The target was acyl carrier protein phosphodiesterase from Cyanophyceae: MNWLAHLLLAKPDVESRLGNLLGDLVKGRERRNLPAQFQLGLQCHQAIDSYTDSHWIVKRSKQRIRANYLRFSGILVDVFYDHLLAQNWHHYSALSLSDFTTQVYSSFTDYLEQIPLRASLIIRRMIQEDWLGSYQSFWGIETTLQRISWRITRRTNCCCDLTPAINELKEQYFEFEQDFREFFPQLTKHIQSWNFSH

The starting antibody Fv, with its heavy (HC) and light (LC) chains each numbered sequentially, was: VH: EVQLVESGGGLVQPGGSLRLSCAASGFTFSDYIMHWVRQAPGKGLEWVSAITHSGSFTYYADSVKGRFTISRDNSKNTLYLQMNSLRAEDTAVYYCARRNIGPGDGTRGFDVWGQGTLVTVSS VL: DIQMTQSPSSLSASVGDRVTITCQASQDIHKYLNWYQQKPGKAPKLLIYDADTLQTGVPSRFSGSGSGTDFTFTISSLQPEDIATYYCQQFLDYPSTFGQGTKVEIK

In silico complex, binder last:
């Protein structure tokens, strides 16, 4: 799952939500150096990804992706599922998407100096440009794939452009939507149980 | 061609109200975060306000908070600035500006500006 | 709010001269600084974004450098059409803020 799902499924406190995002923004051993208040959210991030990556429905969605994207199929399904979450938001939250994102963005403002600088700068951009709200549109998903491609290219010196992969979503939209509708309630139930135990 | 055209400026008394419009053409308006920037006669640039592409979030300079309201109508490709409780220090040329789009994690500058519309607040 | 201080407030130079303008931020803004040119009676024009990246269509005689709090804008060989006021702008955070401007004139 991508950032919208992680924020929805996290405990509603700022530390849990930030910890969830930090799971994508901070890699490797640097995670151990994160302040203690974010560690539970980081564990929740790992629980979400572990359950998602092992789920048979998610594997079915990955198999819909053409072979030329094979090593990125996980990233692509995560992004596509956040689009489908945003499009079907009223089924999964009592708050409107804009009310939810307002609450989340507002809560982060006082915490940006307590997280690693690079993560802080990325979260400032997310808030300034309303990335989570943009997930509702194909333009927002294309832009998200551009940002992911840019980060992969800079990290690996490999030319990577995932932007055309939006066509995988468009060509099989109803199949991905059916997969998401079957999967996401199961993930929600699993993470609710996880949150209760931790 | 990509174009922004402001209108609605004029002479207004202190305490009065005025609504500025900015008509966009040549690009997909709903894809862009839009801004207002003003410049008092003979002075520098002052950022005034911003609105996200959907209109869900708005931001204001402290000098205008509570008096000015930014809005947009994506179906009409138009940005607005409602200015209430106007003061002499609000006298300026008001520009609308488009925030640039691009890949990466950095911020961007304003790549397209209108020609501006003059607001004069005077008795 | 992040304050931006430009130096000098004005300068005069001859055609062909190298011109340097500096901009100092009141706190660390990394590379989130833009440079604009405003010719008399015209709207501002973006020249440089992210401290050192040249906007498409801008002549290569314009350049920018710096990070953190200290930034430099350079015109390598001043041309008559470069008579303008130049502004730096930080966009790390809302509210965005501009420097007070530097007026460039020909001797």
């Amino acid at each position: 799952m991508n950032w919208l799902a992680h924020l929805l499924l996290a405990k509603p406190d700022v530390e849990s939500r930030l910890g969830n995002l930090l799971g994508d923004l901070v890699k490797g051993r640097e995670r151990r150096n994160l302040p203690a208040q974010f560690q539970l959210g980081l564990q929740c991030h790992q629980a979400i990804d572990s359950y998602t990556d092992s789920h048979w429905i998610v594997k079915r969605s990955k198999q819909r992706i053409r072979a030329n994207y094979l090593r990125f199929s996980g990233i692509l399904v995560d992004v596509f599922y956040d689009h489908l979450l945003a499009q079907n938001w009223h089924h999964y939250s009592a708050l409107s998407l804009s009310d939810f994102t307002t609450q989340v963005y507002s809560s982060f403002t006082d915490y940006l100096e307590q997280i690693p600088l690079r993560a802080s700068l990325i979260i400032r951009r997310m808030i300034q440009e309303d990335w989570l709200g943009s997930y509702q549109s194909f333009w927002g998903i294309e832009t998200t794939l551009q940002r992911i491609s840019w980060r992969i290219t800079r990290r690996t010196n490999c030319c990577c452009d995932l932007t055309p992969a939006i066509n995988e979503l468009k060509e099989q939209y109803f199949e991905f939507e059916q997969d998401f509708r079957e999967f996401f309630p199961q993930l929600t139930k699993h993470i609710q149980s996880w949150n209760f135990s931790h | 061609e990509v174009q922004l055209v402001e209108s609605g400026g004029g002479l207004v008394q202190p305490g009065g109200s005025l609504r500025l419009s900015c008509a966009a053409s040549g690009f997909t308006f709903s894809d862009y975060i839009m801004h207002w920037v003003r410049q008092a006669p003979g002075k520098g640039l002052e950022w005034v306000s911003a609105i996200t592409h959907s209109g869900s979030f708005t931001y204001y300079a402290d000098s205008v908070k509570g008096r000015f309201t930014i809005s947009r109508d994506n179906s009409k490709n138009t940005l607005y600035l409602q200015m209430n409780s106007l003061r002499a220090e609000d006298t300026a040329v008001y520009y609308c500006a488009r925030r640039n789009i691009g890949p990466g994690d950095g911020t961007r500058g304003f790549d397209v500006w209108g020609q501006g519309t003059l607001v004069t607040v005077s008795s | 709010d992040i304050q931006m201080t430009q130096s000098p407030s004005s300068l005069s130079a001859s055609v062909g001269d190298r011109v340097t303008i500096t901009c100092q931020a009141s706190q660390d803004i990394h590379k989130y600084l833009n440079w604009y040119q405003q010719k008399p009676g015209k709207a501002p024009k973006l020249l440089i974004y992210d401290a050192d990246t040249l906007q498409t269509g801008v002549p290569s005689r314009f350049s920018g450098s710096g990070s953190g709090t200290d930034f430099t804008f350079t015109i390598s060989s001043l041309q008559p059409e470069d008579i303008a006021t130049y502004y730096c702008q930080q966009f790390l955070d809302y509210p965005s803020t501009f420097g007070q401007g530097t007026k460039v004139e020909i001797k």

All structures here were modelled, so every effect on binding is a prediction rather than a measurement.

The first variant combined HC Ser56→Val with HC Ile101→His, and it came out ahead of the starting design in the prediction. In CDR-H2, Ser56 had only grazed target Ser98 and Asp130, whereas valine packed against Ser98. In CDR-H3, histidine lay against target Trp139, as isoleucine had. Neither replacement could be credited alone, and both were carried forward in the template, the best design so far.

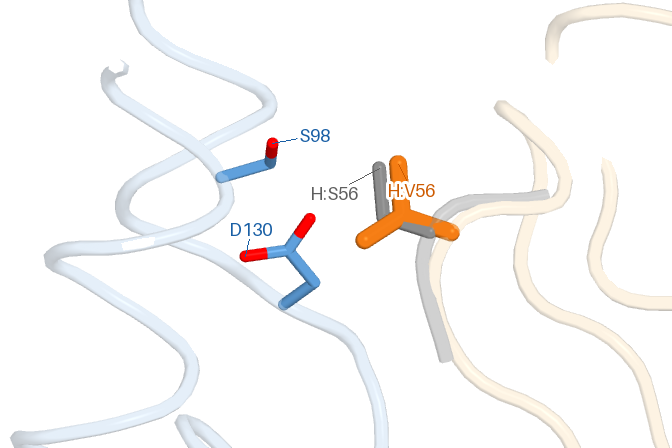
HC Ser56→Val beside target Ser98 and Asp130, with the old side chain in gray, the new one in orange and target residues in blue. Only one of the repeated predictions is pictured each time, with dashes for its possible hydrogen bonds; the text follows the consensus of the predictions, so the two can differ.

With HC Asp31→Leu, in CDR-H1, predicted affinity fell. Both side chains packed on target Trp139, so the contacts did not explain the loss. Leucine may have been too nonpolar for this position, even beside an aromatic ring. Asp31 stayed.

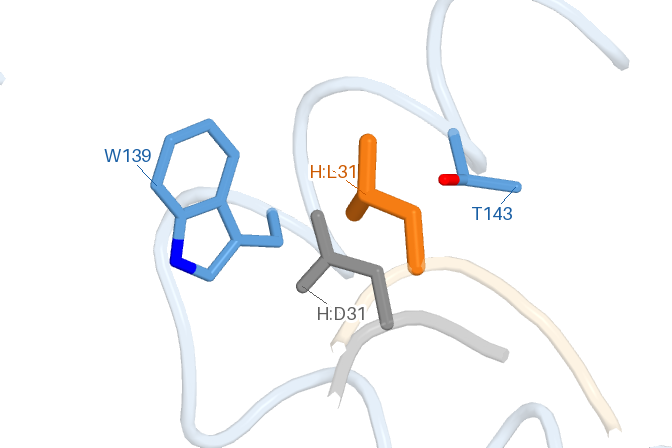
HC Asp31→Leu near target Trp139 and Thr143.

HC Tyr59→Arg, in CDR-H2, was disfavored by the calculation and dropped. Tyrosine had brushed target Ile127 and Gln128, while arginine brushed only Ile127 and brought a charge with no partner. Elsewhere, HC Asp105 lost its packing on target Trp150. These small shifts offered no firm explanation.

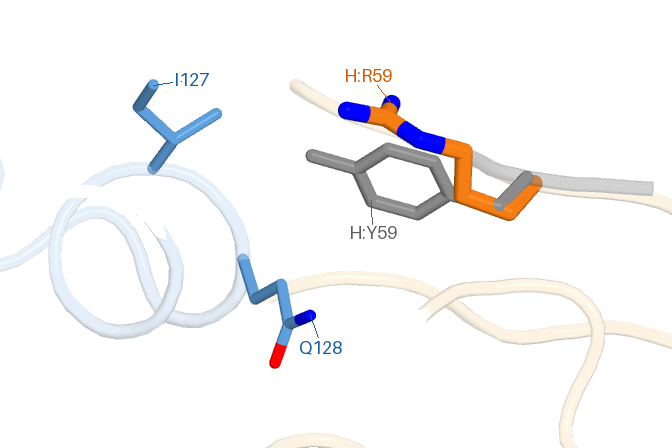
HC Tyr59→Arg near target Ile127 and Gln128.

HC Val56→Ala left predicted affinity about the same. Alanine gave up the packing on target Ser98 and only skimmed Asp130, and HC Asp105 again came away from target Trp150. Neither contact therefore seemed to contribute much. The template kept valine.

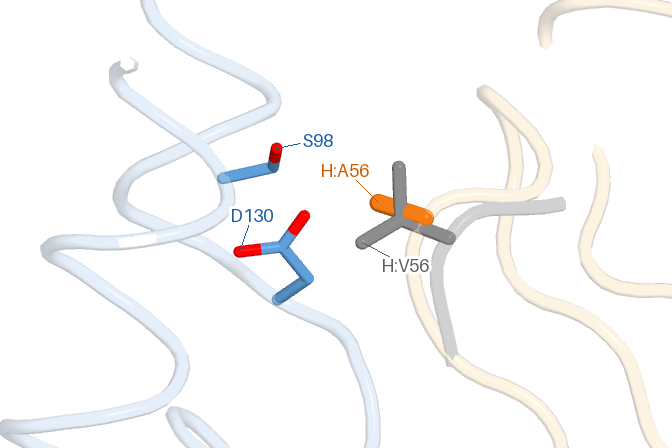
HC Val56→Ala beside target Ser98 and Asp130.

The replacement HC Phe57→Asn was computed to be unfavorable. This CDR-H2 ring had covered the target's helical Thr101, Thr102 and Tyr105, along with the loop residue Asp130. The smaller, polar asparagine made only glancing contact with the last three. HC Asp105 traded target Trp150 for a salt bridge with Arg151, which apparently could not repay the loss of a broad packing surface. Phe57 was retained.

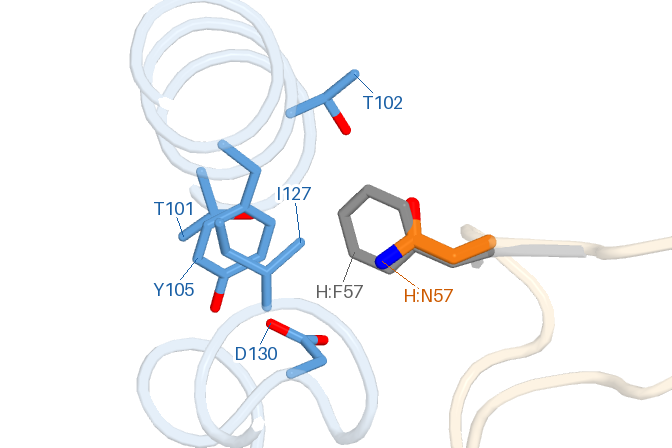
HC Phe57→Asn among target Thr101, Thr102, Tyr105, Ile127 and Asp130.

When HC Asp31→His was introduced, the modelled interface improved. Histidine preserved the packing on target Trp139 and added a hydrogen bond to it, although HC Asp105 left target Trp150. A flat, polar side chain plausibly suited the tryptophan ring better than aspartate or leucine had, but the hydrogen bond's own share was uncertain. His31 entered the template.

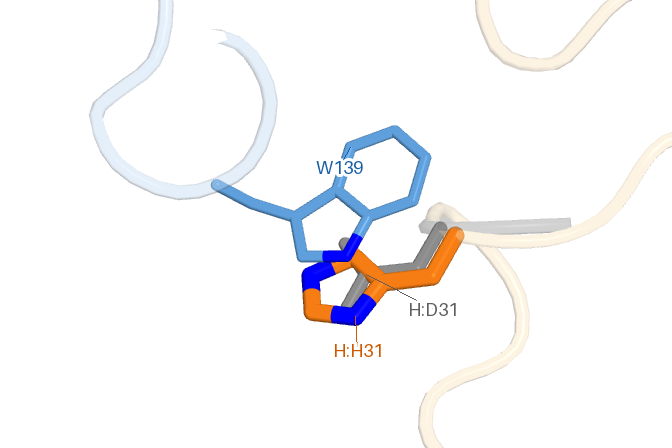
HC Asp31→His against target Trp139.

The CDR-H3 pair HC His101→Met and HC Gly102→Tyr came out about level in the prediction. Position 101 moved its packing from target Trp139 to Glu129, and tyrosine reached target Gln146 where glycine had made no lasting contact. The additional contact brought no net benefit, though opposing effects could have cancelled. Neither replacement was adopted.

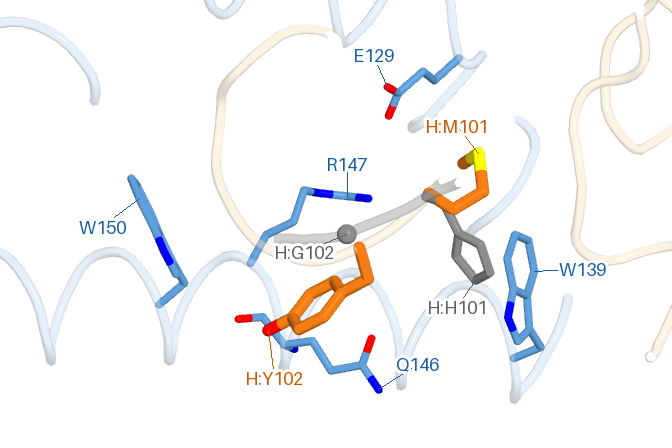
HC His101→Met and Gly102→Tyr near target Glu129, Trp139, Gln146, Arg147 and Trp150.

Predicted affinity rose with LC Tyr32→Arg, in CDR-L1. Tyrosine had packed on target Leu121, which arginine scarcely reached, so the gain probably arose indirectly through CDR-H3. There, HC Arg99 gained a hydrogen bond to target Gln128 and no longer lay close to the like-charged target Arg125. A backbone hydrogen bond with Arg125 passed from HC Gly106 to HC Gly102, and HC Pro103 gained packing on target Gln146. This variant became the template.

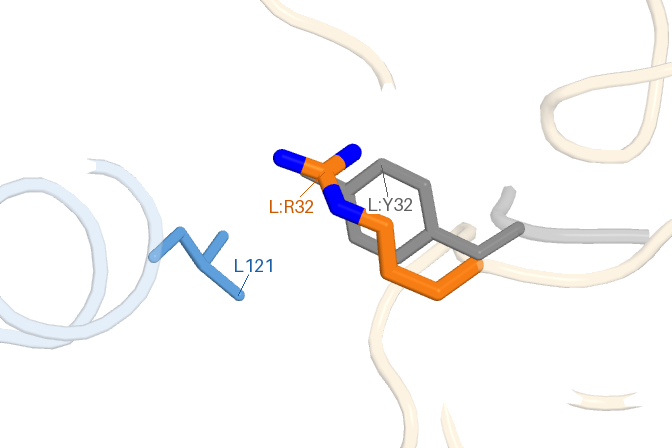
LC Tyr32→Arg beside target Leu121.

LC Arg32→Asp together with LC Tyr94→Arg came out far behind in the prediction. Asp32 formed a salt bridge with target Arg125, but in CDR-L3, Arg94 kept little of tyrosine's packing on target Gln128. CDR-H3 also slipped toward its earlier arrangement. HC Gly102 and Gly104 lost their backbone hydrogen bonds with Arg125 while HC Gly106 regained one, HC Pro103 left Gln146, and HC Arg99 approached Arg125 again. A new salt bridge was thus no guarantee of a better design. The damage could not be assigned to either replacement, and both were discarded.

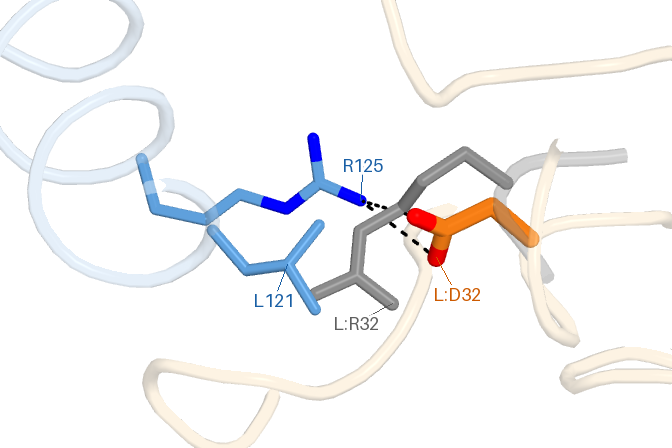
LC Arg32→Asp near target Leu121 and Arg125.

HC Pro103→Tyr, in CDR-H3, was computed to be roughly neutral. Proline had packed on target Gln146 and Trp150, and tyrosine kept only Trp150. HC Asp105 gained a salt bridge with target Arg118, while HC Gly106 took over from HC Gly102 in bonding to target Arg125. The loop seemed able to exchange one set of contacts for another. Proline remained.

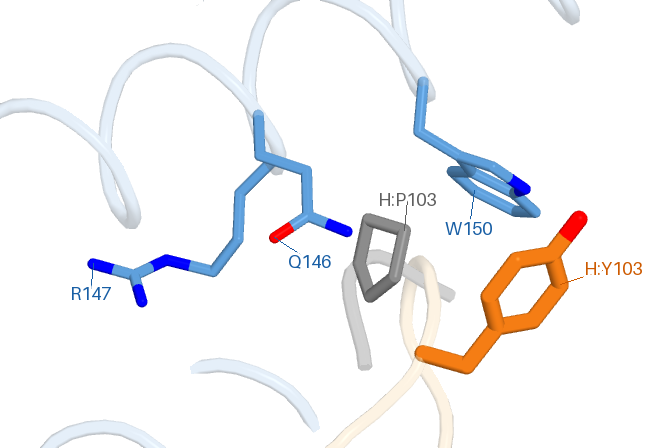
HC Pro103→Tyr near target Gln146, Arg147 and Trp150.

The modelled interface deteriorated with HC Thr52→Gln and HC Arg99→Leu. In CDR-H2, threonine had barely met target Gln128, whereas glutamine hydrogen-bonded to the backbone of Ile127 and Gln128 and packed on Glu129 and Asp130. Leu99, however, had no persistent contact, forfeiting arginine's hydrogen bond to target Gln128 and salt bridge with Glu129. Either replacement might have been responsible, since extra contacts can carry costs in crowding or buried polarity. The template was unchanged.

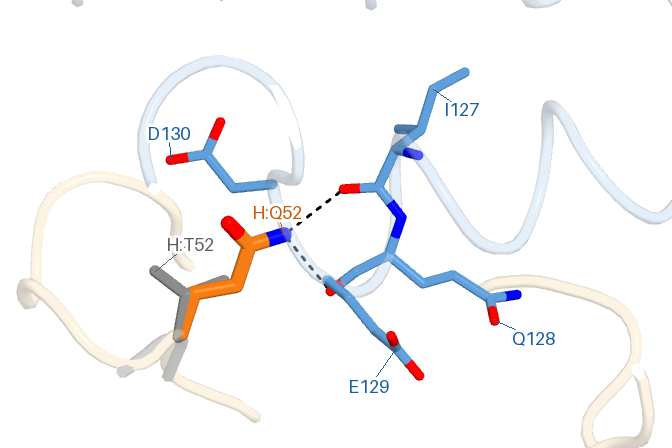
HC Thr52→Gln beside target Ile127, Gln128, Glu129 and Asp130.

The CDR-L3 pair LC Asp93→Trp and LC Tyr94→Arg was strongly disfavored by the calculation and rejected. In the template, Asp93 formed a salt bridge with target Arg124 and Tyr94 packed on Gln128. The variant could not be placed reliably on the target, so its contacts were unknown. Removing an acid and adding a base near target Arg124 and Arg125 may have been costly. Arg94 had now featured in two large predicted losses, though never alone.

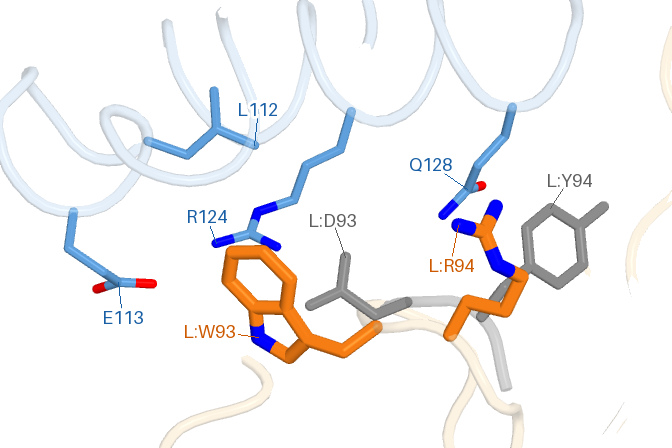
LC Asp93→Trp and Tyr94→Arg laid onto the template's pose, near target Leu112, Glu113, Arg124 and Gln128.

With HC Arg99→Thr, predicted affinity was essentially unchanged, and arginine was kept. Threonine lost the bonds to target Gln128 and Glu129, and the contacts of HC Gly102 and Gly104 with Arg125 and of HC Pro103 with Gln146 also disappeared. In exchange, HC Asp105 packed on target Ile122 and HC Thr107 hydrogen-bonded to Arg125, although HC Arg108 drew near that same positive charge. Arg99's salt bridge thus appeared dispensable, and its loss alone was unlikely to explain the earlier Gln52 and Leu99 result.

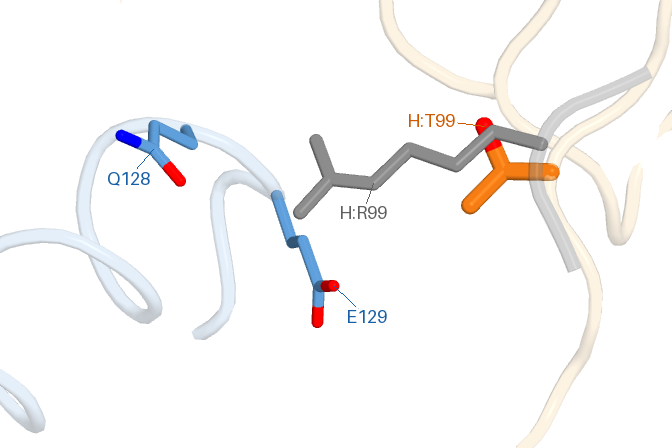
HC Arg99→Thr near target Gln128 and Glu129.

HC His31→Arg finished about even with the template in the prediction. Arginine packed on target Trp139 without histidine's hydrogen bond, suggesting that the bond was not essential. Both side chains have a flat, nitrogen-rich group that can lie against a tryptophan ring, which may have mattered more. Histidine stayed.

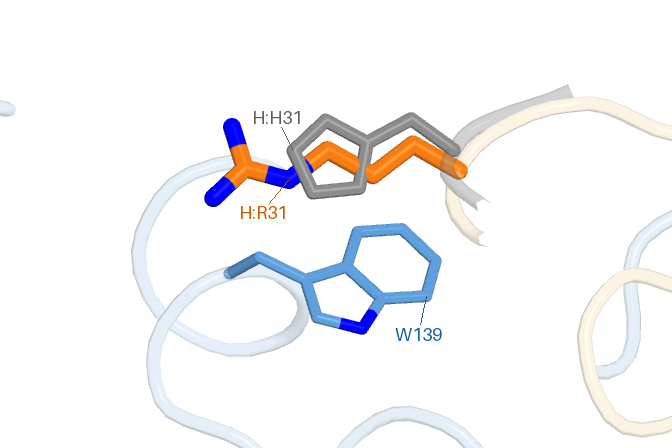
HC His31→Arg against target Trp139.

Predicted affinity fell steeply with HC His31→Met and HC His53→Ser, which were not kept. Both histidines, in CDR-H1 and CDR-H2 respectively, had packed on target Trp139, and His31 had also hydrogen-bonded to it. No trustworthy binding pose emerged for the variant. Removing both rings may have left that tryptophan poorly held, but their separate contributions were unresolved.

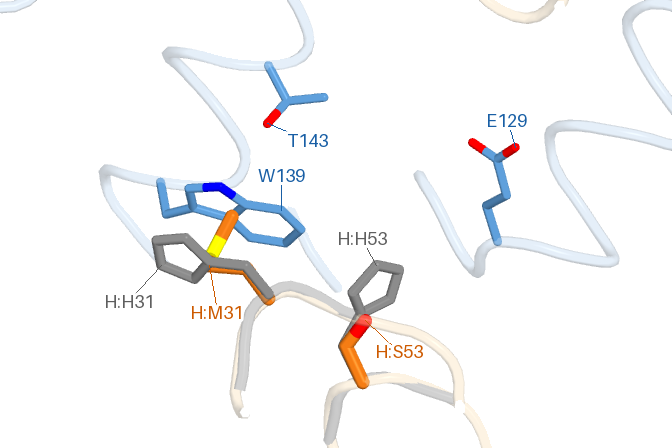
HC His31→Met and His53→Ser laid onto the template's pose, near target Glu129, Trp139 and Thr143.

HC Pro103→Gln was neither favored nor disfavored by the calculation. Glutamine abandoned target Gln146 and Trp150 and only brushed Arg125. HC Arg99 lost its hydrogen bond to target Gln128 and neared Arg125, HC Gly102 lost its bond with Arg125, and LC His30 left target Leu117. A new salt bridge between HC Asp105 and target Arg118 may have compensated in part. Proline was retained.

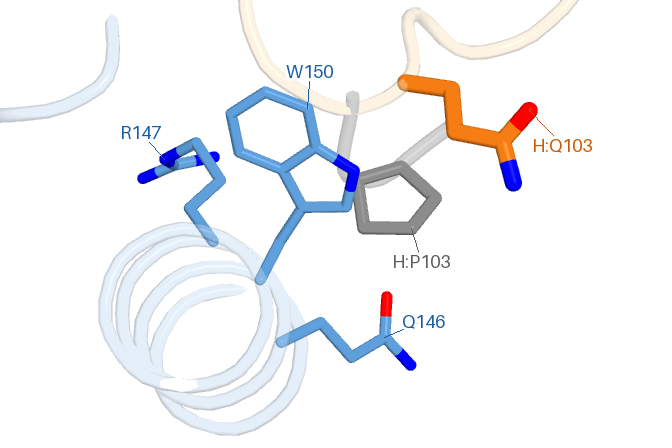
HC Pro103→Gln near target Gln146, Arg147 and Trp150.

The best design overall carried HC Asp31→His, HC Ser56→Val, HC Ile101→His and LC Tyr32→Arg. It came out far ahead of the start in the prediction, with a confidently modelled interface, and its sequence was: VH: EVQLVESGGGLVQPGGSLRLSCAASGFTFSHYIMHWVRQAPGKGLEWVSAITHSGVFTYYADSVKGRFTISRDNSKNTLYLQMNSLRAEDTAVYYCARRNHGPGDGTRGFDVWGQGTLVTVSS VL: DIQMTQSPSSLSASVGDRVTITCQASQDIHKRLNWYQQKPGKAPKLLIYDADTLQTGVPSRFSGSGSGTDFTFTISSLQPEDIATYYCQQFLDYPSTFGQGTKVEIK

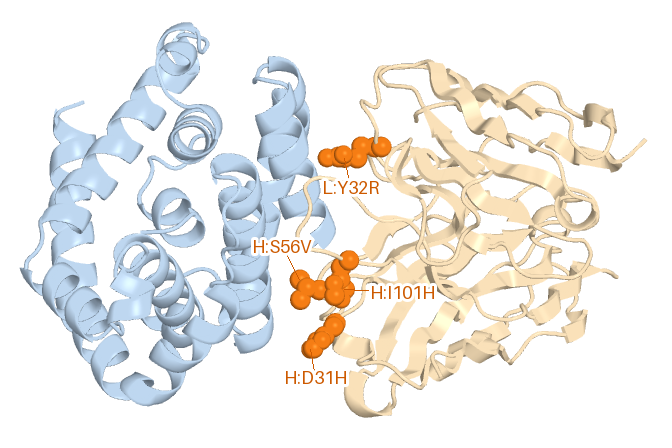
The final complex, with the target in pale blue, the binder in pale orange and the side chains that differ from the start as orange spheres.

Taken together, the predictions favored a large aromatic side chain at HC 57 over the target's Thr101, Thr102, Tyr105 and Asp130 patch. Against target Trp139, they favored histidine or arginine at HC 31, accompanied by HC His53. Arginine was preferred to tyrosine at LC 32, apparently for its effect on CDR-H3, whose glycine backbone engaged target Arg125. The acid at LC 93, facing target Arg124, and the aromatic ring at LC 94, on Gln128, looked worth preserving, although these and HC His53 were only ever replaced in pairs.

HC 56, 99 and 103 each accepted other side chains at little predicted cost. The calculations argued against leucine at HC 31, asparagine at HC 57, arginine at HC 59, HC Gln52 combined with Leu99, and above all the pairs that introduced LC Arg94 or removed both HC His31 and His53.